# Fitting an antibody to the Tyr10–Asp15 stretch of a YkoF-like protein

This site asks a binder to handle two kinds of chemistry within a few residues. Tyr10, Pro11 and Leu12 offer greasy surface, while Asn13, Asp15 and the loop backbone need hydrogen-bond partners if they are to give up water. The target is a putative thiamin/hydroxymethyl pyrimidine-binding YkoF domain protein from Piscirickettsiaceae, and the binder is an antibody Fv.

Target: MQVSLDISLYPLNADYAQAILSFISQIESEPGIEVVRNTLSTQVFGDFHQIMQLMTKEIAQVFSEQPESVFVLKLVGQNRAPV

Starting Fv: VH: QVQLVQSGAEVKKPGSSVKVSCKASGGSISRAIVSWVRQAPGQGLEWMGWILAAPSLTNYAQKFQGRVIITADESSNTAYMELNSLKSEDTAVYYCAKRPLVVNLDGGPYFAPYLDIWGQGTMVTVSS VL: DIVLTQTPLSLPVSLGDQASISCRSSQSLVTSKGNTYLHWYLQKPGQSPKLLIYKVSNRASGVPDRFSGSGSGTDFTLKISRVEAEDLGVYFCSQEGKFPRVTFGAGTKLELK

Predicted structure:
């Protein structure tokens, strides 16, 4: 099942910076998915189950370091990656 | 160049409500956290709450929980503070102020935890 | 909630004096990442507050170098090396960034003798 995920991140102070950079780096390193990065959002395209397992792991890591972190996730049941 | 312009002074009766507006120019409220701070005559500063407009995330001071509603309208670039069940003790100047989004290529963006720009203030008088 | 205690509440000075204002926090303001979220604001008569110092010792844009901030943990100091007429007003310390809620000190009025 191919999906598009838009992840918006809202770092509420400077303490969030390293955890957010690590989060994006892990997402960008995941094989078999396409990642497009913007200032306050990251777009991820690929297999639904792979992406959600990745999100479960990496968001939990951010929460373990910075529990007040805010993520907004938007999912579309189609891969709309730019050609 | 960023400015916050607030609505005009208001006179209210006890038990009524007030809604103060805070219009931003020179920058988007989506790239800031807007805080509300009040100052009673001759008194210090008292934080009421803030809003992060994009996800509509709010954080209220415990004293005002249940009486204050902070909202934002991104299309008009305006934040609002509504205070209900007014009492004479609510007579104060009400300020909006912003926490900026700091963009840093090395560290990524974050909302700076200080109020860099303040509105001119709105006097709200509650008289019986 | 965190309590910030400022001393003195009133500080009479002559122009050209050195001035020192203290702010003490009921809890440490240092985060596990080493940031200290203690800030100073100046409110001149009839004006809105204006950011002066952020994160203990960083001067905001346009703030003269006669202003300096220092301190650690729970004890913080704002110093003015040579008071000028434009420095008169009320100084507030504030904590914001470590704890969910924001706190201001009661203020210190810097005024002429």
């Amino acid at each position: 099942m191919q999906v598009s995920l838009d992840i918006s991140l809202y770092p509420l102070n400077a303490d969030y910076a390293q955890a957010i950079l690590s989060f994006i780096s892990q997402i960008e390193s995941e094989p078999g998915i396409e990642v497009v990065r913007n200032t306050l959002s990251t777009q991820v395209f690929g297999d639904f189950h792979q992406i959600m397992q990745l999100m479960t792991k990496e968001i939990a890591q951010v929460f373990s370091e910075q529990p007040e972190s805010v993520f907004v996730l938007k999912l579309v049941g189609q891969n709309r990656a730019p050609v | 160049q960023v400015q916050l312009v607030q609505s005009g002074a208001e006179v209210k009766k006890p038990g009524s409500s007030v809604k103060v507006s805070c219009k931003a120019s020179g920058g988007s409220i989506s790239r800031a956290i807007v805080s509300w701070v009040r100052q009673a005559p001759g008194q210090g500063l008292e934080w009421m709450g803030w809003i992060l407009a994009a996800p509509s995330l709010t954080n209220y001071a415990q004293k005002f929980q249940g009486r204050v509603i902070i909202t934002a309208d991104e299309s008009s670039n305006t934040a609002y503070m509504e205070l209900n069940s007014l009492k004479s003790e609510d007579t104060a100047v009400y300020y909006c102020a912003k926490r900026p989004l700091v963009v840093n290529l090395d560290g990524g963006p974050y909302f700076a935890p200080y109020l860099d720009i303040w509105g001119q203030g709105t006097m709200v008088t509650v008289s019986s | 909630d965190i309590v910030l205690t400022q001393t003195p509440l009133s500080l009479p000075v002559s122009l050209g004096d050195q001035a020192s204002i203290s702010c003490r926090s009921s809890q440490s303001l240092v985060t596990s990442k080493g940031n200290t979220y203690l800030h100073w604001y100046l409110q001149k008569p009839g004006q809105s507050p204006k950011l002066l110092i952020y994160k203990v010792s960083n001067r905001a844009s346009g703030v003269p170098d006669r202003f300096s901030g220092s301190g650690s943990g729970t004890d913080f100091t704002l110093k003015i090396s040579r008071v000028e007429a434009e420095d008169l007003g009320v100084y507030f310390c504030s904590q914001e960034g470590k704890f969910p809620r924001v706190t201001f000190g009661a203020g210190t009025k810097l005024e002429l003798k």

Nothing here is measured: structures and binding outcomes are all predictions. H: and L: mark the antibody's heavy and light chains, each numbered sequentially, and unprefixed residues belong to the target. Each mutant is compared with the parent, the best design so far.

At the start, CDR-H2 and H:Phe111 pack against Tyr10, while CDR-L1 surrounds Asp15.

## 1. H:Y110E, L:Y37G

So here's the deal with H:Y110E plus L:Y37G: predicted binding is far worse. In the parent, H:Tyr110 rests against Pro11, Asn13 and Ala14, and L:Tyr37 hydrogen-bonds to Asp15 and the loop backbone. The mutant has no reliable pose. Losing both rings probably strips away much of the loop's support, though their shares can't be separated.

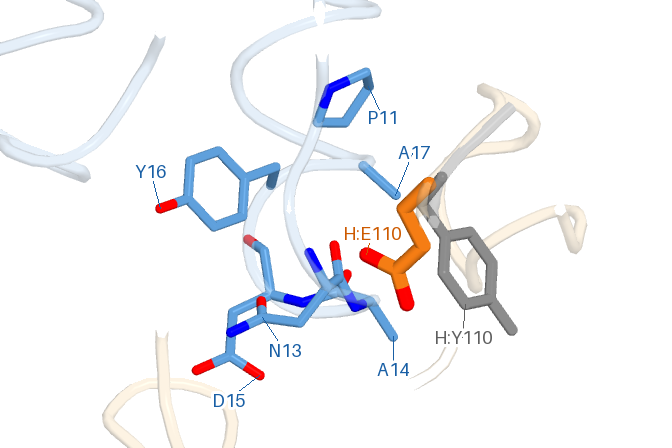
H:Y110E overlaid on the parent's pose near Pro11 through Ala17, with the old side chain gray, the new one orange and target residues blue. These views use one predicted model apiece and draw its polar contacts as dashes; a bond that most other predictions lack is treated as absent in the text.

## 2. H:D106E, H:F111L

The H:D106E, H:F111L mutant models as a severely compromised binder. H:Asp106 only grazes Leu21, whereas H:Phe111 packs on Tyr10 and makes a backbone hydrogen bond with Pro11. That makes the lost ring the likelier culprit, but there is no trustworthy pose to check.

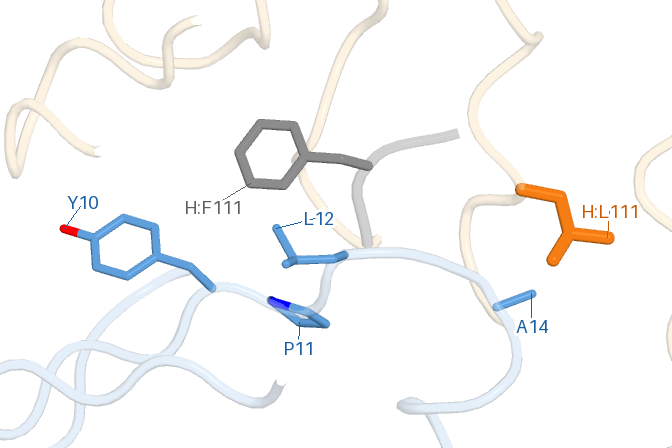
H:F111L overlaid on the parent's pose beside Tyr10, Pro11, Leu12 and Ala14.

## 3. H:L101I, L:K33R

Predicted binding after H:L101I and L:K33R: reduced. The parent's H:Leu101 touches Leu40, and L:Lys33 lies against Asp15. Both swaps look conservative, yet the mutant's placement is uncertain, so contacts can't explain the drop.

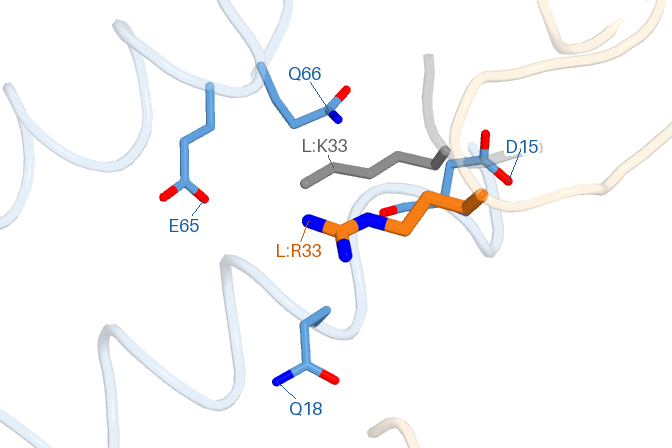
L:K33R near Asp15, Gln18, Glu65 and Gln66.

## 4. H:G107N, L:Y37K, L:G97Y

Combine H:G107N, L:Y37K and L:G97Y, and the model expects far weaker binding. H:Gly107 sits at the fringe near Ala17 and Leu21, and the L:Gly97 backbone bonds to Asn13. No dependable pose emerges. Lysine may seem a natural partner for Asp15, but it can't copy the flat packing of L:Tyr37, and either glycine replacement could crowd its loop.

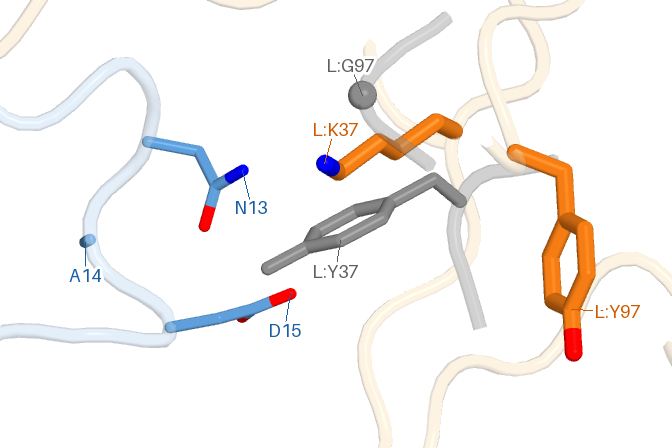
L:Y37K and L:G97Y beside Asn13, Ala14 and Asp15.

## 5. L:K98S, L:P100F

The L:K98S, L:P100F mutant comes out as an improved binder in the prediction and becomes the parent. Neither old CDR-L3 residue holds a steady contact. Now L:Ser98 hydrogen-bonds to Glu68, and L:Phe100 covers Leu12, Asn13 and Ala14, plausibly putting an idle part of the loop to work.

The pose shifts too. H:Trp50 reaches Leu12, H:Arg31 meets Leu40, and H:Leu101 moves from Leu40 to Tyr10, while H:Arg99 loses its bond to the Leu12 backbone. The credit belongs to the pair.

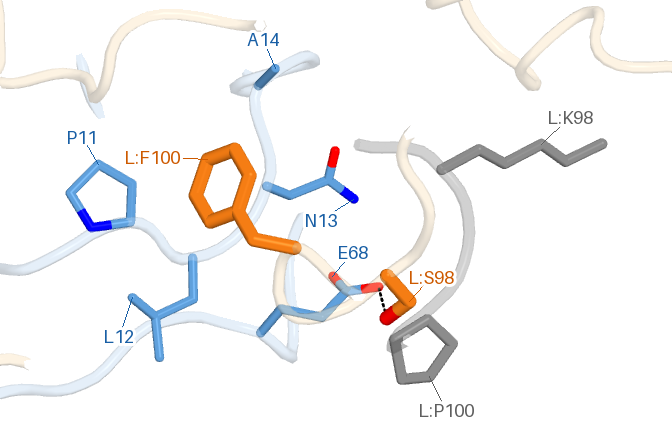
L:P100F and L:K98S near Pro11 through Ala14 and Glu68, with the old binder overlaid on the new pose.

## 6. H:L105D, L:F99R

Predicted binding with H:L105D and L:F99R: weaker. H:Asp105 lacks the backbone bond that leucine makes to Arg37. L:Arg99 keeps its backbone bond with Leu12 and adds a salt bridge to Glu68, but gives up phenylalanine's packing on Leu12. H:Leu101 also leaves Tyr10. An exposed salt bridge may be poor payment for lost nonpolar contact.

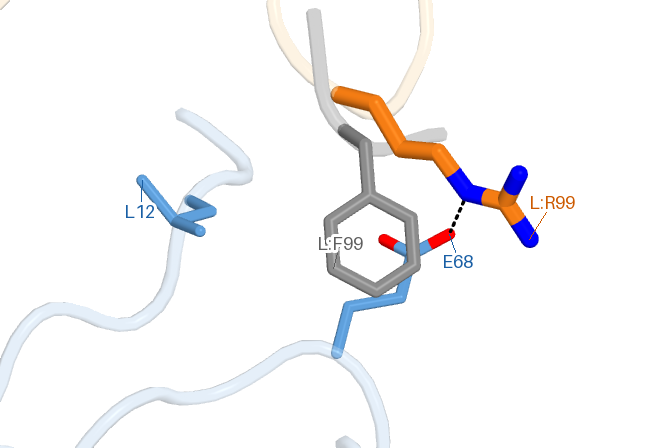
L:F99R between Leu12 and Glu68.

## 7. H:F111I, L:K33R

Here's the deal with H:F111I plus L:K33R: it is expected to bind worse. H:Phe111 spans Tyr10, Pro11 and Leu12 in the parent, while isoleucine finds no lasting contact. L:Arg33 stays against Asp15 and gains a salt bridge to Glu65, but the pose moves and L:Tyr37 loses its bond to the Asp15 backbone. The added charge pair apparently can't offset those losses.

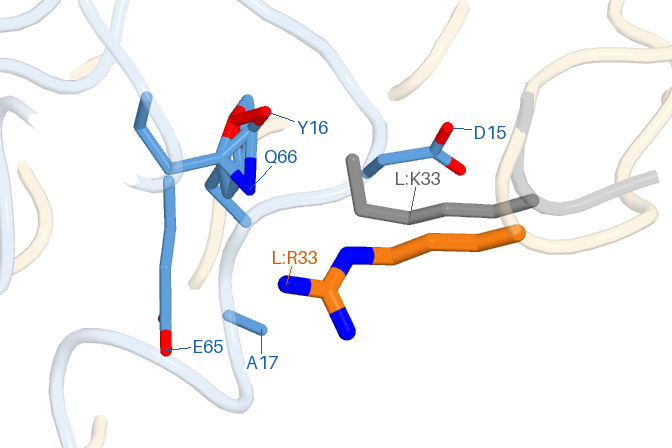
L:K33R near Asp15, Tyr16, Ala17, Glu65 and Gln66.

## 8. H:L101I, H:G107A, L:K33H

The triple H:L101I, H:G107A, L:K33H behaves as a far poorer binder in the model. Locally there are gains: H:Ala107 packs on Leu21, and L:His33 hydrogen-bonds to Asp15 and touches Tyr16. But H:Ile101 abandons Tyr10 and merely brushes Leu40, H:Phe111 loses Pro11 and Leu12, and H:Arg31 comes close to the like-charged Lys74. My reading is that CDR-H3 trades central packing for peripheral contacts.

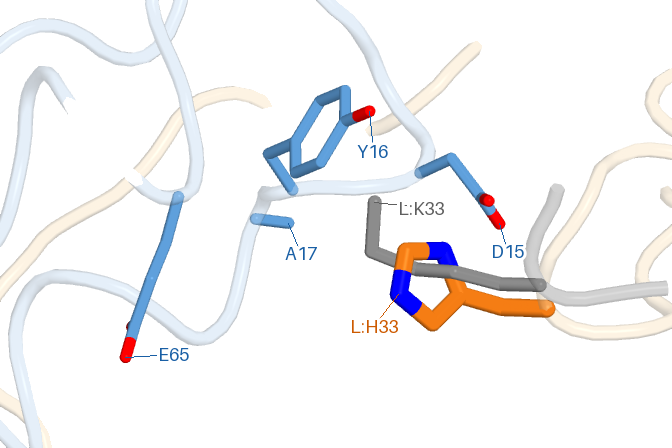
L:K33H near Asp15, Tyr16, Ala17 and Glu65.

## 9. H:F111I, L:F99W, L:F100I

Computed binding after H:F111I, L:F99W and L:F100I: reduced. L:Trp99 preserves phenylalanine's contacts, and L:Ile100 gains a backbone bond with Leu12 but no longer covers Ala14. H:Ile111 swaps the Tyr10–Leu12 packing for a backbone bond to Tyr16, and the pose shifts. Every mutant so far without H:Phe111 is predicted to suffer, which implicates that ring, although it is never changed alone.

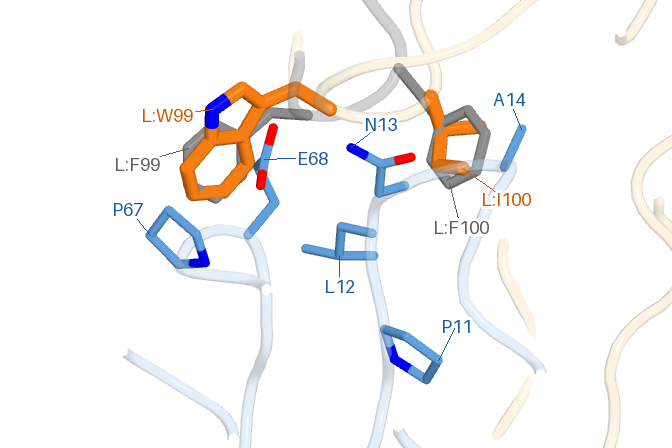
L:F100I and L:F99W near Pro11 through Ala14, Pro67 and Glu68.

## 10. H:R31I, H:L57R, H:L105F

With H:R31I, H:L57R and H:L105F, the prediction is much worse binding. In the parent, H:Arg31 packs on Leu40, H:Leu57 skims Val70, and the H:Leu105 backbone bonds to Arg37. Putting a charge beside the nonpolar Val70 could be costly, but with edits in every heavy-chain CDR and no credible pose, the cause stays open.

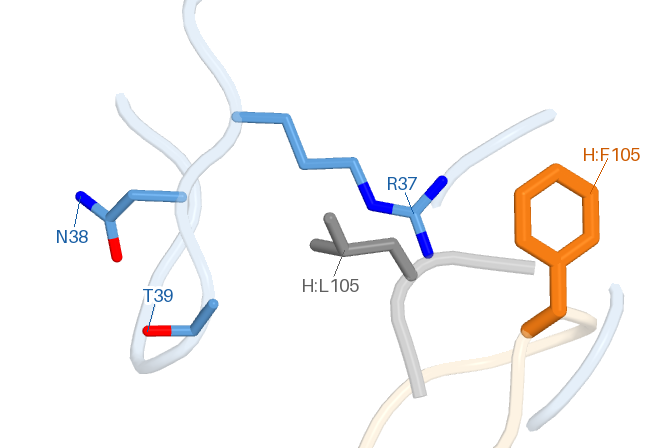
H:L105F overlaid on the parent's pose beside Arg37, Asn38 and Thr39.

## 11. H:A112T, L:K33N

The H:A112T, L:K33N mutant is modelled as a stronger binder, and both edits carry forward. H:112 has no steady target contact before or after. Where L:Lys33 only leans on Asp15, L:Asn33 also hydrogen-bonds to it. L:Gly97 gains a backbone bond with Ala14, while L:Tyr37 loses the one to Asp15's backbone. A short amide seems well sized for this carboxylate, though threonine could be helping indirectly by shaping CDR-H3.

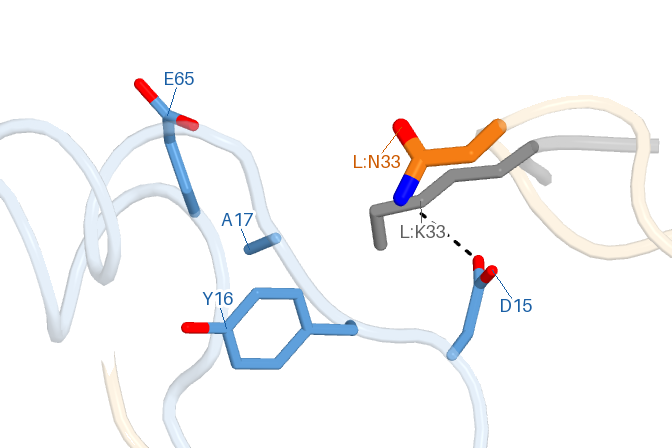
L:K33N near Asp15, Tyr16, Ala17 and Glu65.

## 12. H:I33T, H:G108M

Expected binding after H:I33T and H:G108M: lower. H:Thr33 loses isoleucine's light touch on Leu12. H:Met108 packs against Tyr16, Ile20 and Leu21, replacing glycine's backbone bond to Tyr16. Meanwhile the H:Leu105 bond to Arg37 and the L:Gly97 bond to Ala14 disappear. Methionine suits that greasy patch chemically, but fitting it in may disturb the loops.

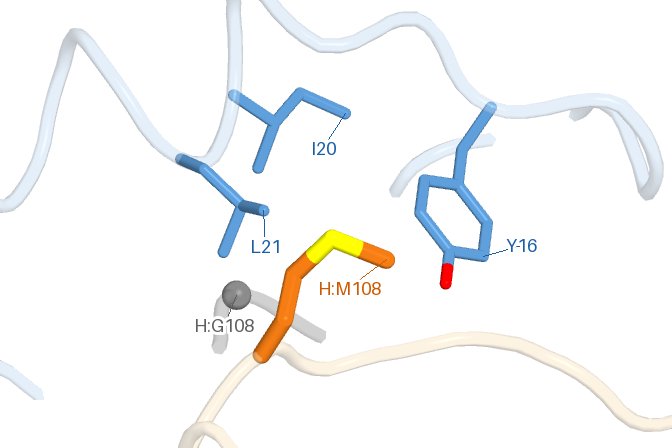
H:G108M against Tyr16, Ile20 and Leu21.

## 13. L:S98N, L:F99H

So here's the deal with L:S98N plus L:F99H: modelled binding drops. L:Asn98 gives up serine's hydrogen bond to Glu68 and only grazes Asn13. L:His99 keeps the backbone bond with Leu12 and the Glu68 contact but, like arginine earlier, stops packing on Leu12. Either loss could account for the result.

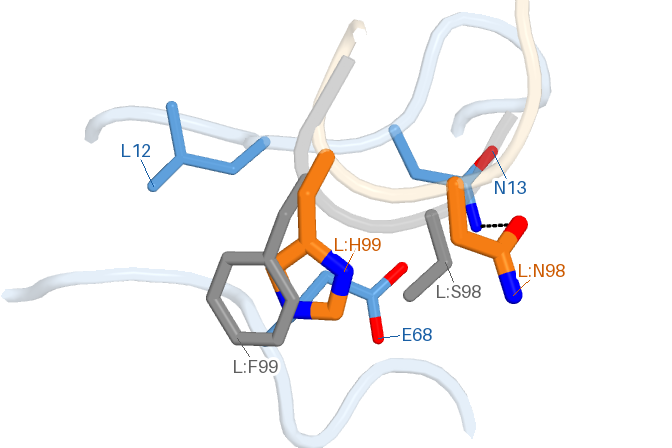
L:F99H and L:S98N near Leu12, Asn13 and Glu68.

## 14. H:L105D, H:Y110I, L:F99Y

The H:L105D, H:Y110I, L:F99Y mutant is a better binder by prediction and takes over as parent. H:Ile110 packs on Tyr16 as tyrosine does, L:Tyr99 retains phenylalanine's contacts with Leu12 and Glu68, and H:Asp105 again drops the Arg37 bond. These contacts don't explain the gain. Still, H:L105D is evidently tolerable here, which casts more suspicion on L:F99R in mutant 6.

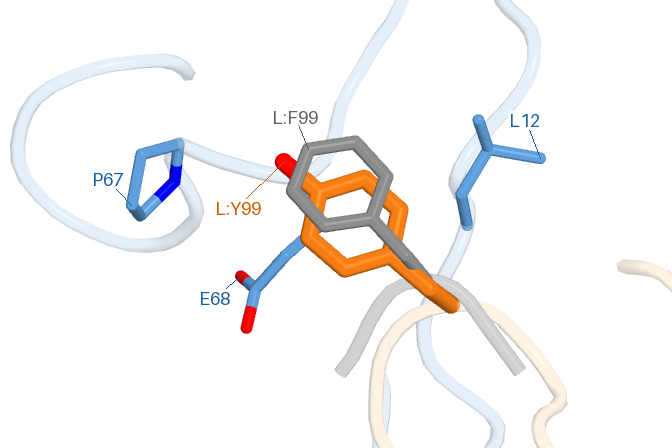
L:F99Y beside Leu12, Pro67 and Glu68.

## 15. H:W50V, H:L57W, H:I110F

Predicted binding after H:W50V, H:L57W and H:I110F: sharply reduced. H:Val50 no longer reaches Leu12, and H:Trp57 packs there instead of on leucine's partner, Val70. H:Phe110 leaves Tyr16 for Ala17 and Leu21. H:Leu101 and H:Phe111 both come off Tyr10, so moving the bulk around probably unseats the hydrophobic center.

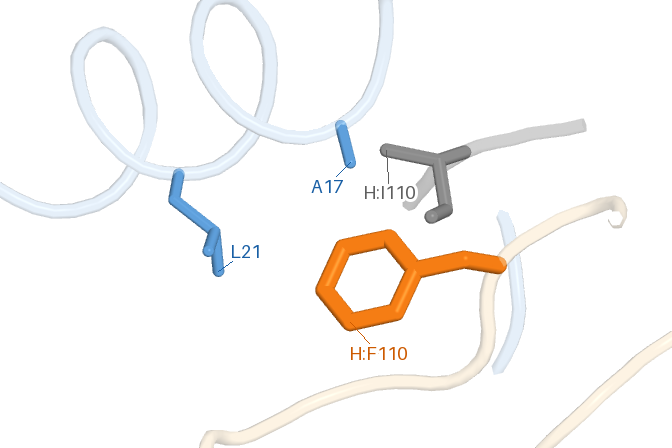
H:I110F near Ala17 and Leu21, with the old binder overlaid on the new pose.

## What this target wants

The best design is mutant 14, which carries H:L105D, H:Y110I, H:A112T, L:K33N, L:K98S, L:F99Y and L:P100F. It is predicted to bind far better than the start, with a confidently modelled interface.

Final Fv: VH: QVQLVQSGAEVKKPGSSVKVSCKASGGSISRAIVSWVRQAPGQGLEWMGWILAAPSLTNYAQKFQGRVIITADESSNTAYMELNSLKSEDTAVYYCAKRPLVVNDDGGPIFTPYLDIWGQGTMVTVSS VL: DIVLTQTPLSLPVSLGDQASISCRSSQSLVTSNGNTYLHWYLQKPGQSPKLLIYKVSNRASGVPDRFSGSGSGTDFTLKISRVEAEDLGVYFCSQEGSYFRVTFGAGTKLELK

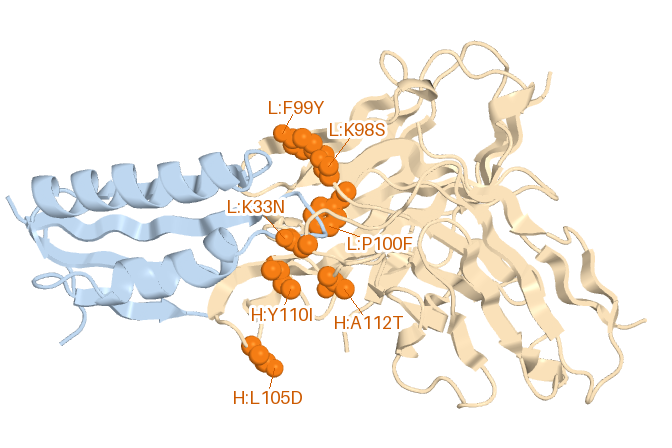
The final complex, with the target pale blue, the binder pale orange and side chains that differ from the start as orange spheres.

The predictions favor a continuous nonpolar cover over Tyr10–Leu12. H:Leu52, H:Ala54, H:Pro55 and H:Leu101 surround Tyr10, with H:Phe111 reaching across to Leu12. Leu12 also takes large aromatics at H:50, L:99 and L:100. At the margins, H:Arg31 bonds to Ser8 and the Leu40 backbone, H:Leu57 meets Val70, and H:Ile110 meets Tyr16.

Around the acids, they favor neutral hydrogen-bond donors: L:Thr31, L:Asn33, L:Asn35 and L:Tyr37 for Asp15, and L:Ser98 for Glu68. The backbones of L:Gly97 and L:Tyr99 pair with the target loop.

They disfavor designs that replace H:Phe111 or L:Tyr37, enlarge the glycines at H:107 and H:108, or gain a salt bridge while losing packing on Tyr10 and Leu12. Since every mutant combines edits, treat these single-position preferences as inferences.